# Mutating a nanobody against a bacterial putative Se/S carrier protein-like domain-containing protein

Target sequence: MKFERYIYLMVRDGLIIFNSVHKVMSAEKYLKSCGVNAKVMPVPRQLSSDCGLALVFPLDELEVTRTVLAEPEYAEHSLYALEAGGEYRLMR

Starting nanobody (VHH), numbered sequentially rather than by an antibody scheme: QVQLVESGGGLVQAEGSLRLSCLVSGDVSSDRALGWYRQAPGKQREFVARISDKGIKIYADSVRGRFTISKDNSKKTLYLQMGSLQPEDTAVYYCRLSSSDAYWGQGTQVTVSS

Modelled complex:
Amino acid sequence: MKFERYIYLMVRDGLIIFNSVHKVMSAEKYLKSCGVNAKVMPVPRQLSSDCGLALVFPLDELEVTRTVLAEPEYAEHSLYALEAGGEYRLMR
Amino acid sequence: QVQLVESGGGLVQAEGSLRLSCLVSGDVSSDRALGWYRQAPGKQREFVARISDKGIKIYADSVRGRFTISKDNSKKTLYLQMGSLQPEDTAVYYCRLSSSDAYWGQGTQVTVSS
């Protein structure tokens, strides 16, 4: 019961893909300065056949993250949620 | 253990102002971000404003220009100055301490009448 309750409280991941490495790096820095625990990771193969970088962040920070991504320099991005089955679902 | 207590809610007429306070008590590191969220009846909880430990402020588009977040570290208090209030701002407002241990207050009701 305690173990099951703890599992239900675990935060799922969100993933952001940009059109350039420069944007990945600047967004990571800015999100961290805003208190979002964002980290760089390789783009998952299910989303791209090429090597590239993405940002992973905790989904309970989604609204703060969306506010940052609304700024003009980050307007071109794709945002995903990691589903329980291991698939990434595109978010609007 | 950390405790968050909101206050300052109430009934106000449209175009009016309110200041919400959130007292942060317990063993809390000053490197944590603090924020406000709100939930209107029948809606999901939504982000309002955030201030990071470095003083960087982030606002939801719906409140930008009308609300101001601030904090007073000496009083361990987070504030939300709300101006130009509209009926759509009616909600329970929650204080949140950002961390892996996501702390929330019990909320304070804000009701804006036309």

All structures and binding outcomes here are computational predictions, and none has been measured.

## Round 1: A33G

Binder Ala33, in CDR1, only grazes target Cys34. With A33G, predicted binding comes out weaker than for the starting design, which remains the parent sequence. The mutant cannot be placed reliably on the target. Losing the small nonpolar methyl group may loosen local packing.

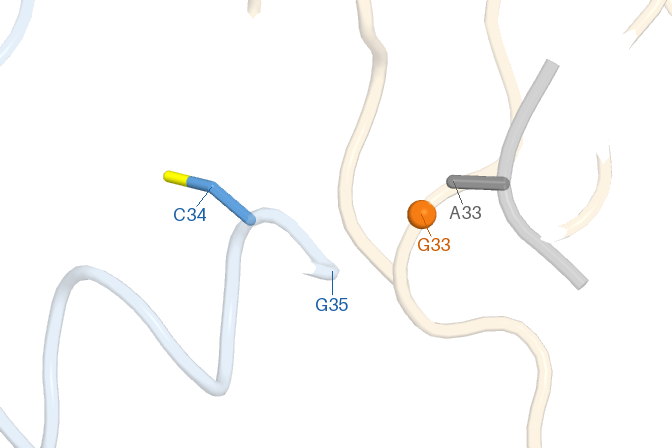
A33G beside target Cys34 and Gly35, with the old side chain in gray, the new one in orange and target residues in blue. In every panel, a dashed line is a polar contact in that particular model; the description keeps to bonds found in a majority of the models.

## Round 2: I56F

Binder Ile56, in CDR2, rests against target Ser33. Should the binder carry I56F, its affinity is predicted to fall, so the mutation is dropped. No dependable bound arrangement emerges. An aromatic ring may fit this helix surface less well than the compact, branched isoleucine.

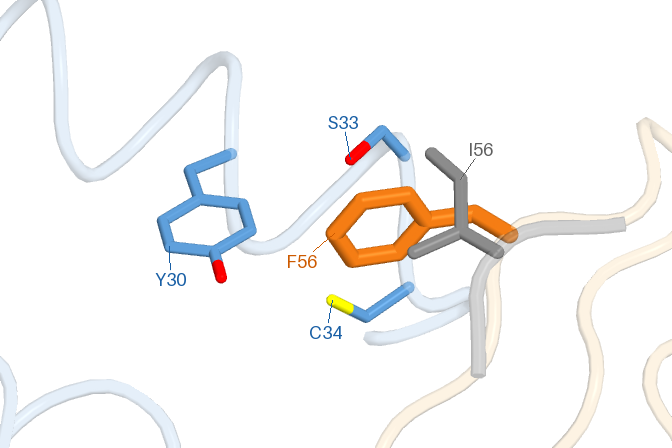
I56F with target Tyr30, Ser33 and Cys34.

## Round 3: D101I

Binder Asp101, in CDR3, has no lasting contact with the target. If the binder undergoes D101I, the complex is expected to form more readily, and the mutation enters the parent sequence. Ile101 has no consistent partner either, so contacts do not explain the gain. Removing a negative charge may ease the approach of CDR3 to target Asp60 and Glu61.

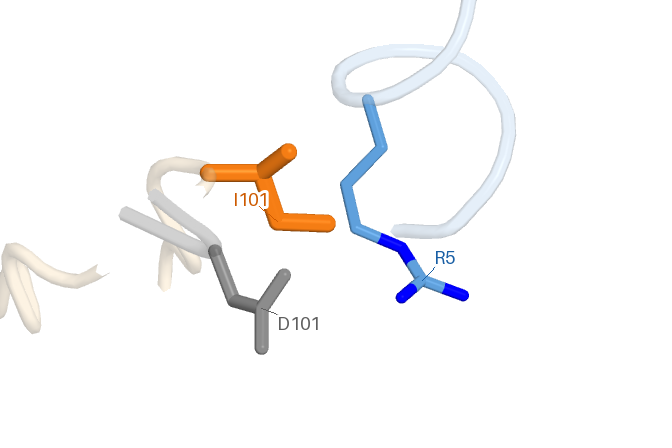
D101I with target Arg5.

## Round 4: I101W

The newly installed binder Ile101, which holds no target residue steadily, becomes tryptophan. With I101W, computed binding is weaker than for the parent sequence, and Ile101 stays. Trp101 lies against target Tyr8, and the binder shifts its position. Accommodating the large ring probably costs more across the interface than the new contact returns.

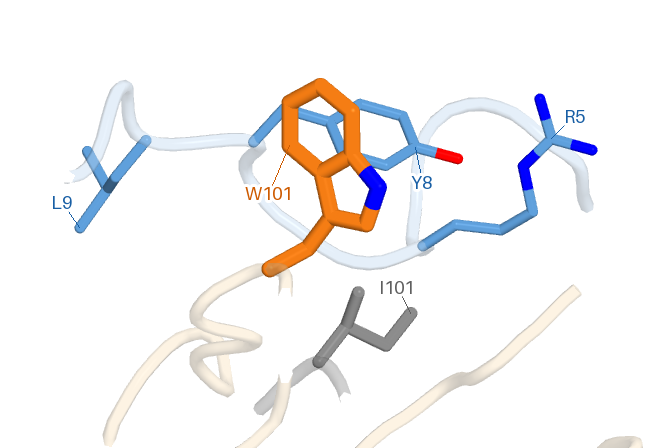
I101W with target Arg5, Tyr8 and Leu9.

## Round 5: R50T

Binder Arg50, in CDR2, hydrogen-bonds to the backbone of target Cys34 and Gly35, forms a salt bridge with Glu61 and leans on Val64. Should the binder carry R50T, its predicted affinity drops sharply. Arg50 is kept. The mutant has no credible docked position, probably because the short, neutral threonine replaces neither arginine's reach nor its charge.

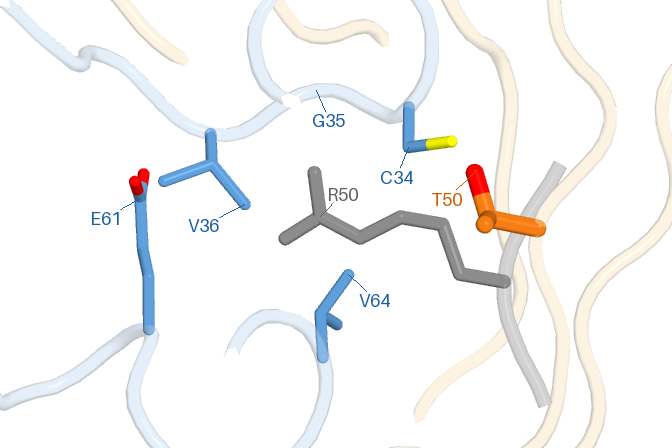
R50T with target Cys34, Gly35, Val36, Glu61 and Val64.

## Round 6: I58L

Binder Ile58, in CDR2, sits against target Cys34 and Thr67. If the binder undergoes I58L, the complex is predicted to form far more readily, and the mutation joins D101I in the parent sequence. Leu58 keeps the Cys34 contact and meets target Val68 in place of Thr67. Leucine branches farther from the backbone, which likely suits the nonpolar surface between these target helices.

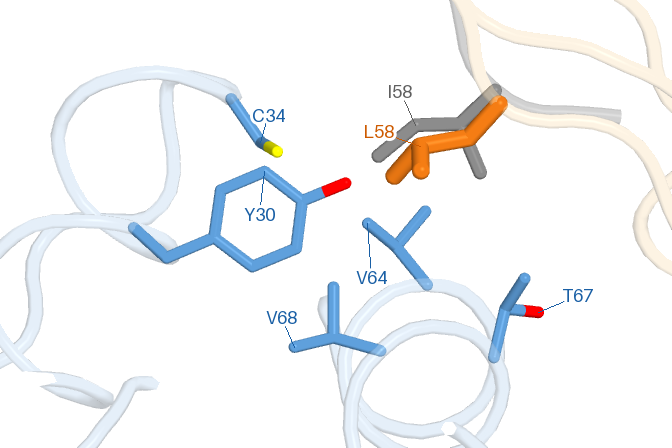
I58L with target Tyr30, Cys34, Val64, Thr67 and Val68.

## Round 7: S98T

Binder Ser98, in CDR3, hydrogen-bonds to target Glu61. With S98T, modelled binding comes out weaker, and the parent sequence stands. Thr98 only brushes Glu61. It still has a hydroxyl, but the added methyl may turn that group away from its partner.

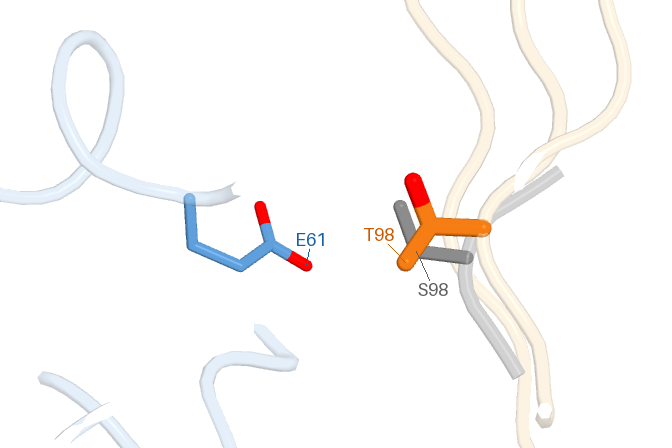
S98T with target Glu61.

## Round 8: S52L

Binder Ser52, in CDR2, hydrogen-bonds to the backbone of target Ser33 and lies against Cys34. Should the binder carry S52L, its affinity is expected to fall steeply, so Ser52 stays. The mutant's placement on the target is uncertain. A leucine side chain cannot make the hydrogen bond and is probably too bulky so near the target backbone.

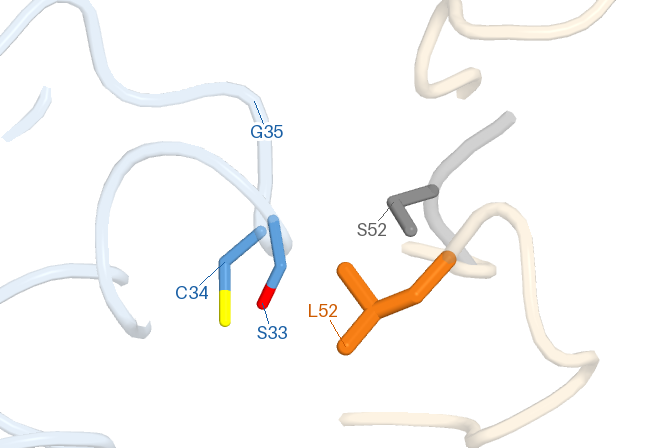
S52L with target Ser33, Cys34 and Gly35.

## Round 9: K54A

Binder Lys54, in CDR2, rests on target Ser33. If the binder undergoes K54A, the complex is predicted to form about as readily, and the mutation is not adopted. Ala54 scarcely reaches Ser33, while binder Leu58 picks up contact with target Thr67. Either the lysine contributes little or the new packing offsets its loss.

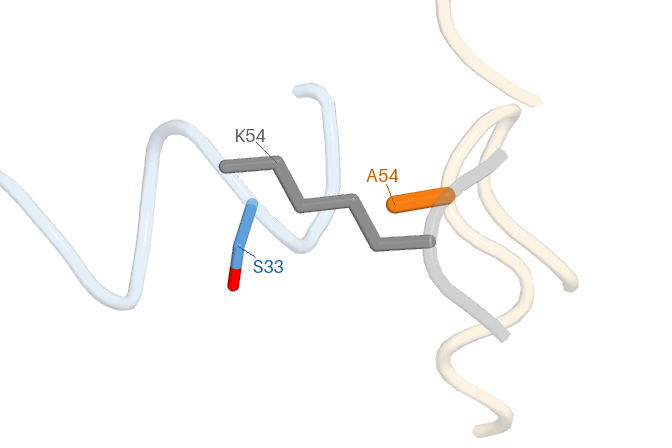
K54A with target Ser33.

## Round 10: A102K

Binder Ala102, in CDR3, makes glancing contact with target Asp60. With A102K, predicted binding comes out far weaker than for the parent sequence, which keeps alanine. Lys102 finds no stable partner. Binder Arg96 also loses its salt bridge with target Glu61, and binder Lys54 comes away from target Ser33. The long, charged side chain seems to unsettle the existing interface.

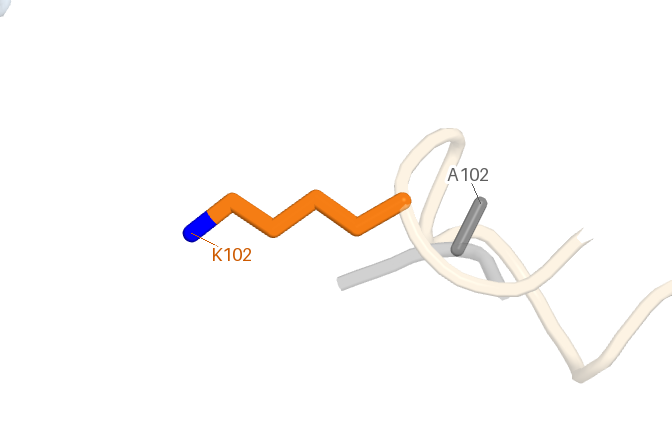
A102K, with the old binder laid onto the new pose.

## Round 11: Y59Q

Binder Tyr59, in CDR2, just brushes target Thr67. Should the binder carry Y59Q, its computed affinity holds roughly steady, and the parent sequence is unchanged. Gln59 touches Thr67 just as lightly, suggesting that the aromatic ring adds little here.

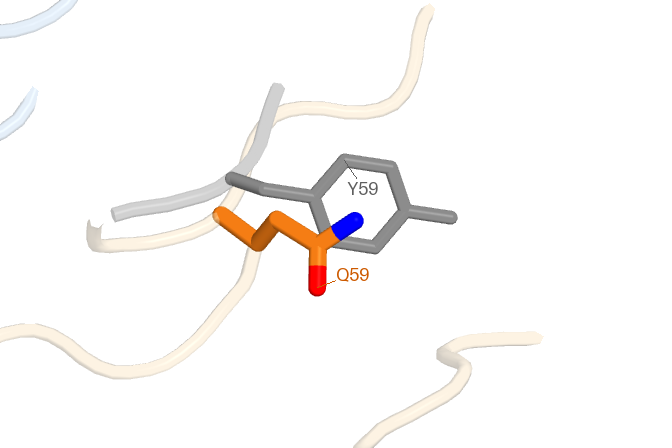
Close-up of Y59Q in the binder.

## Round 12: S98G

Binder Ser98, the CDR3 residue hydrogen-bonded to target Glu61, now becomes glycine. If the binder undergoes S98G, the complex is expected to form far less readily, so serine remains. Gly98 hardly contacts Glu61, although binder Ser99 gains hydrogen bonds to target Glu61 and the backbone of Asn37. These apparently do not compensate. Together with S98T, this points to a need for a precisely placed hydroxyl, and glycine may also slacken the loop.

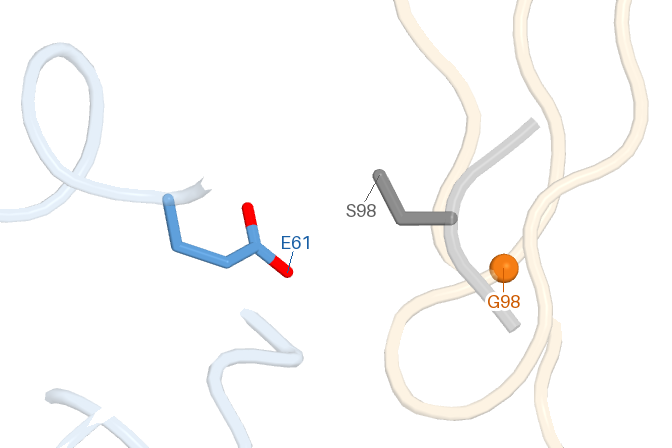
S98G with target Glu61.

## Round 13: I56L

In the current parent sequence, CDR2 residue Ile56 lies against target Ser33 and Cys34. With I56L, modelled binding comes out much weaker, and the mutation is discarded. Leu56 touches the same residues. Binder Lys54 loses its contact with target Ser33, while binder Arg96 gains a hydrogen bond to the backbone of target Asp60. These changes do not readily explain so large a loss. Since phenylalanine also fares poorly, isoleucine's branching close to the backbone may be what matters.

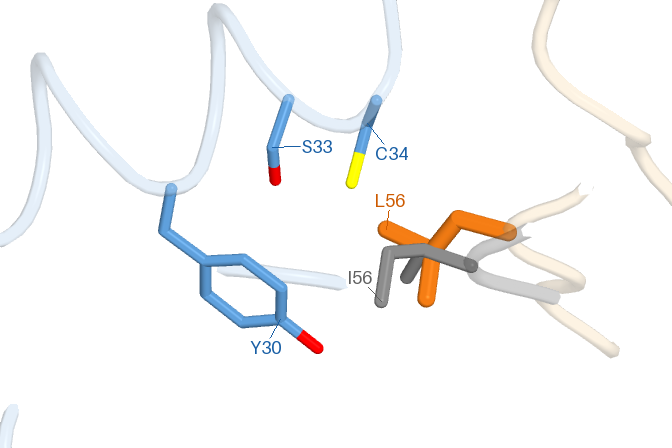
I56L with target Tyr30, Ser33 and Cys34.

## Round 14: D31A

Binder Asp31, in CDR1, has no consistent target partner. Should the binder carry D31A, its affinity is predicted to rise, and the mutation joins I58L and D101I in the parent sequence. Ala31 makes no lasting contact itself. However, binder Arg32 gains a salt bridge with target Glu61, and binder Arg96 gains a hydrogen bond to the backbone of target Asp60. Removing the neighboring negative charge plausibly frees Arg32 to engage this acidic loop.

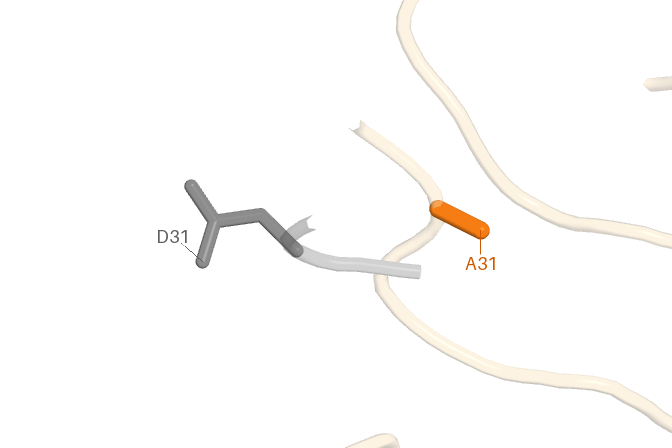
D31A, with the old binder laid onto the new pose.

## Round 15: S100R

Binder Ser100, in CDR3, does not regularly touch the target. If the binder undergoes S100R, the modelled complex forms about as readily, so the parent sequence stands. Arg100 also lacks a steady partner. Extra positive charge seems of little use at this position.

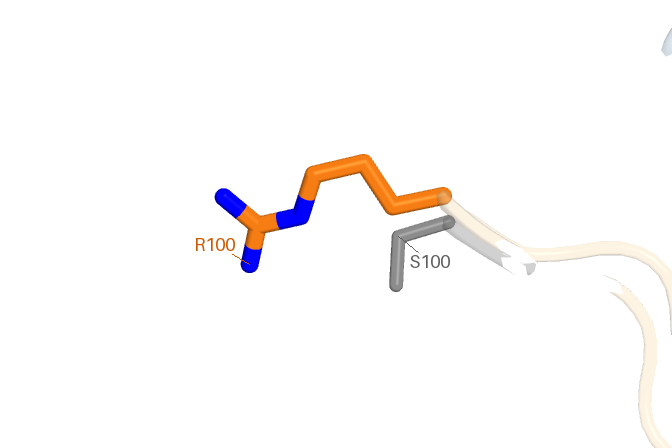
Close-up of S100R in the binder.

## Round 16: K57I

Binder Lys57 lies between Ile56 and Leu58 in CDR2 but has no persistent target contact. With K57I, predicted binding comes out about equal to that of the parent sequence, and lysine stays. Ile57 is similarly unengaged, probably because this side chain points away from the surface its neighbors cover.

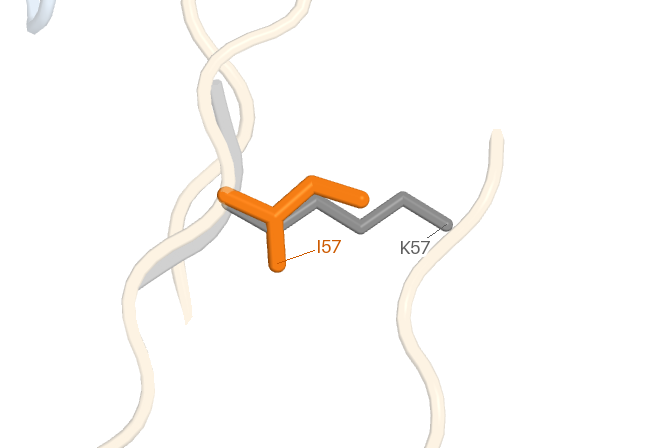
Close-up of K57I in the binder.

## Round 17: S30N

Binder Ser30, in CDR1, makes no sustained contact with the target. Should the binder carry S30N, its affinity is expected to stay about level, and the mutation is left out. Asn30 finds no regular partner either, so this polar swap likely falls outside the binding surface.

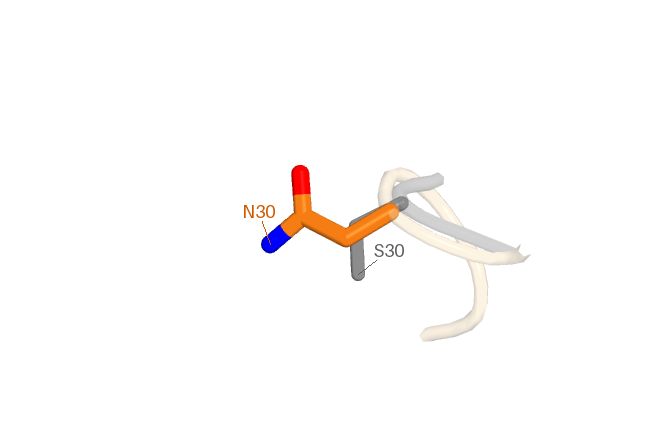
Close-up of S30N in the binder.

## Round 18: A33S

Binder Ala33, in CDR1, still lightly touches target Cys34. If the binder undergoes A33S, the complex is predicted to form far less readily, and alanine is retained. Ser33 of the binder makes the same faint contact, which leaves the loss unexplained. Alongside A33G, it suggests that this site prefers a small, nonpolar side chain.

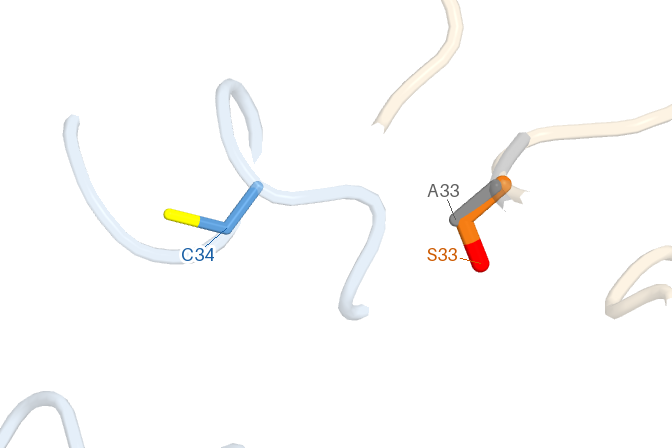
A33S with target Cys34.

## The resulting design: D31A, I58L and D101I

The best design carries these three mutations. It is predicted to bind far more strongly than the starting nanobody, and its interface is modelled with confidence.

Final sequence: QVQLVESGGGLVQAEGSLRLSCLVSGDVSSARALGWYRQAPGKQREFVARISDKGIKLYADSVRGRFTISKDNSKKTLYLQMGSLQPEDTAVYYCRLSSSIAYWGQGTQVTVSS

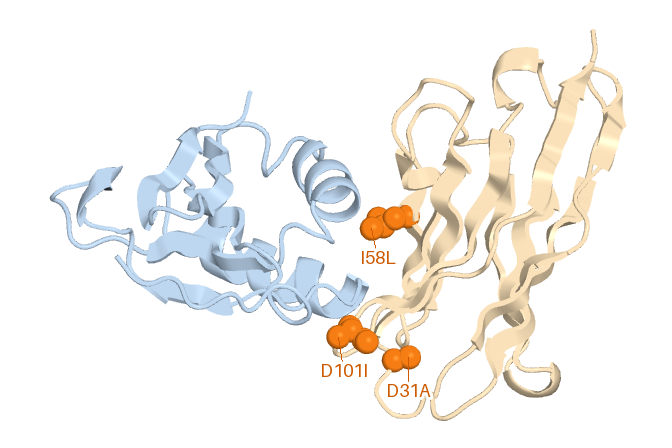
The whole final complex, with the target in pale blue, the binder in pale orange and the D31A, I58L and D101I side chains as orange spheres.

## What this target wants from a binder

At the target's acidic loop, Asp60 and Glu61, the predictions favor well-placed arginines and a small hydrogen-bond donor. Binder Arg32, Arg50 and Arg96 form salt bridges with Glu61, Arg96 also engages Asp60, and Ser98 offers its hydroxyl to Glu61. Binder Arg32, Arg50 and Ser52 also hydrogen-bond to the target backbone along Ser33 to Gly35.

Against the target's helices, the predictions favor nonpolar side chains of particular shapes. Binder Phe47, in the framework and never varied, covers target Glu63, Val64 and Thr67. Binder position 56 prefers isoleucine against target Ser33 and Cys34, whereas position 58 prefers leucine against Cys34 and Val68, so the two isomers are not interchangeable.

Outside the direct contacts, the predictions favor alanine at binder position 31 and isoleucine at 101 over aspartate, while the swaps tried at 30, 54, 57, 59 and 100 make little difference. They argue against shortening Arg50, enlarging Ser52, replacing Ala33 or Ser98, and placing tryptophan at 101 or lysine at 102 in the binder.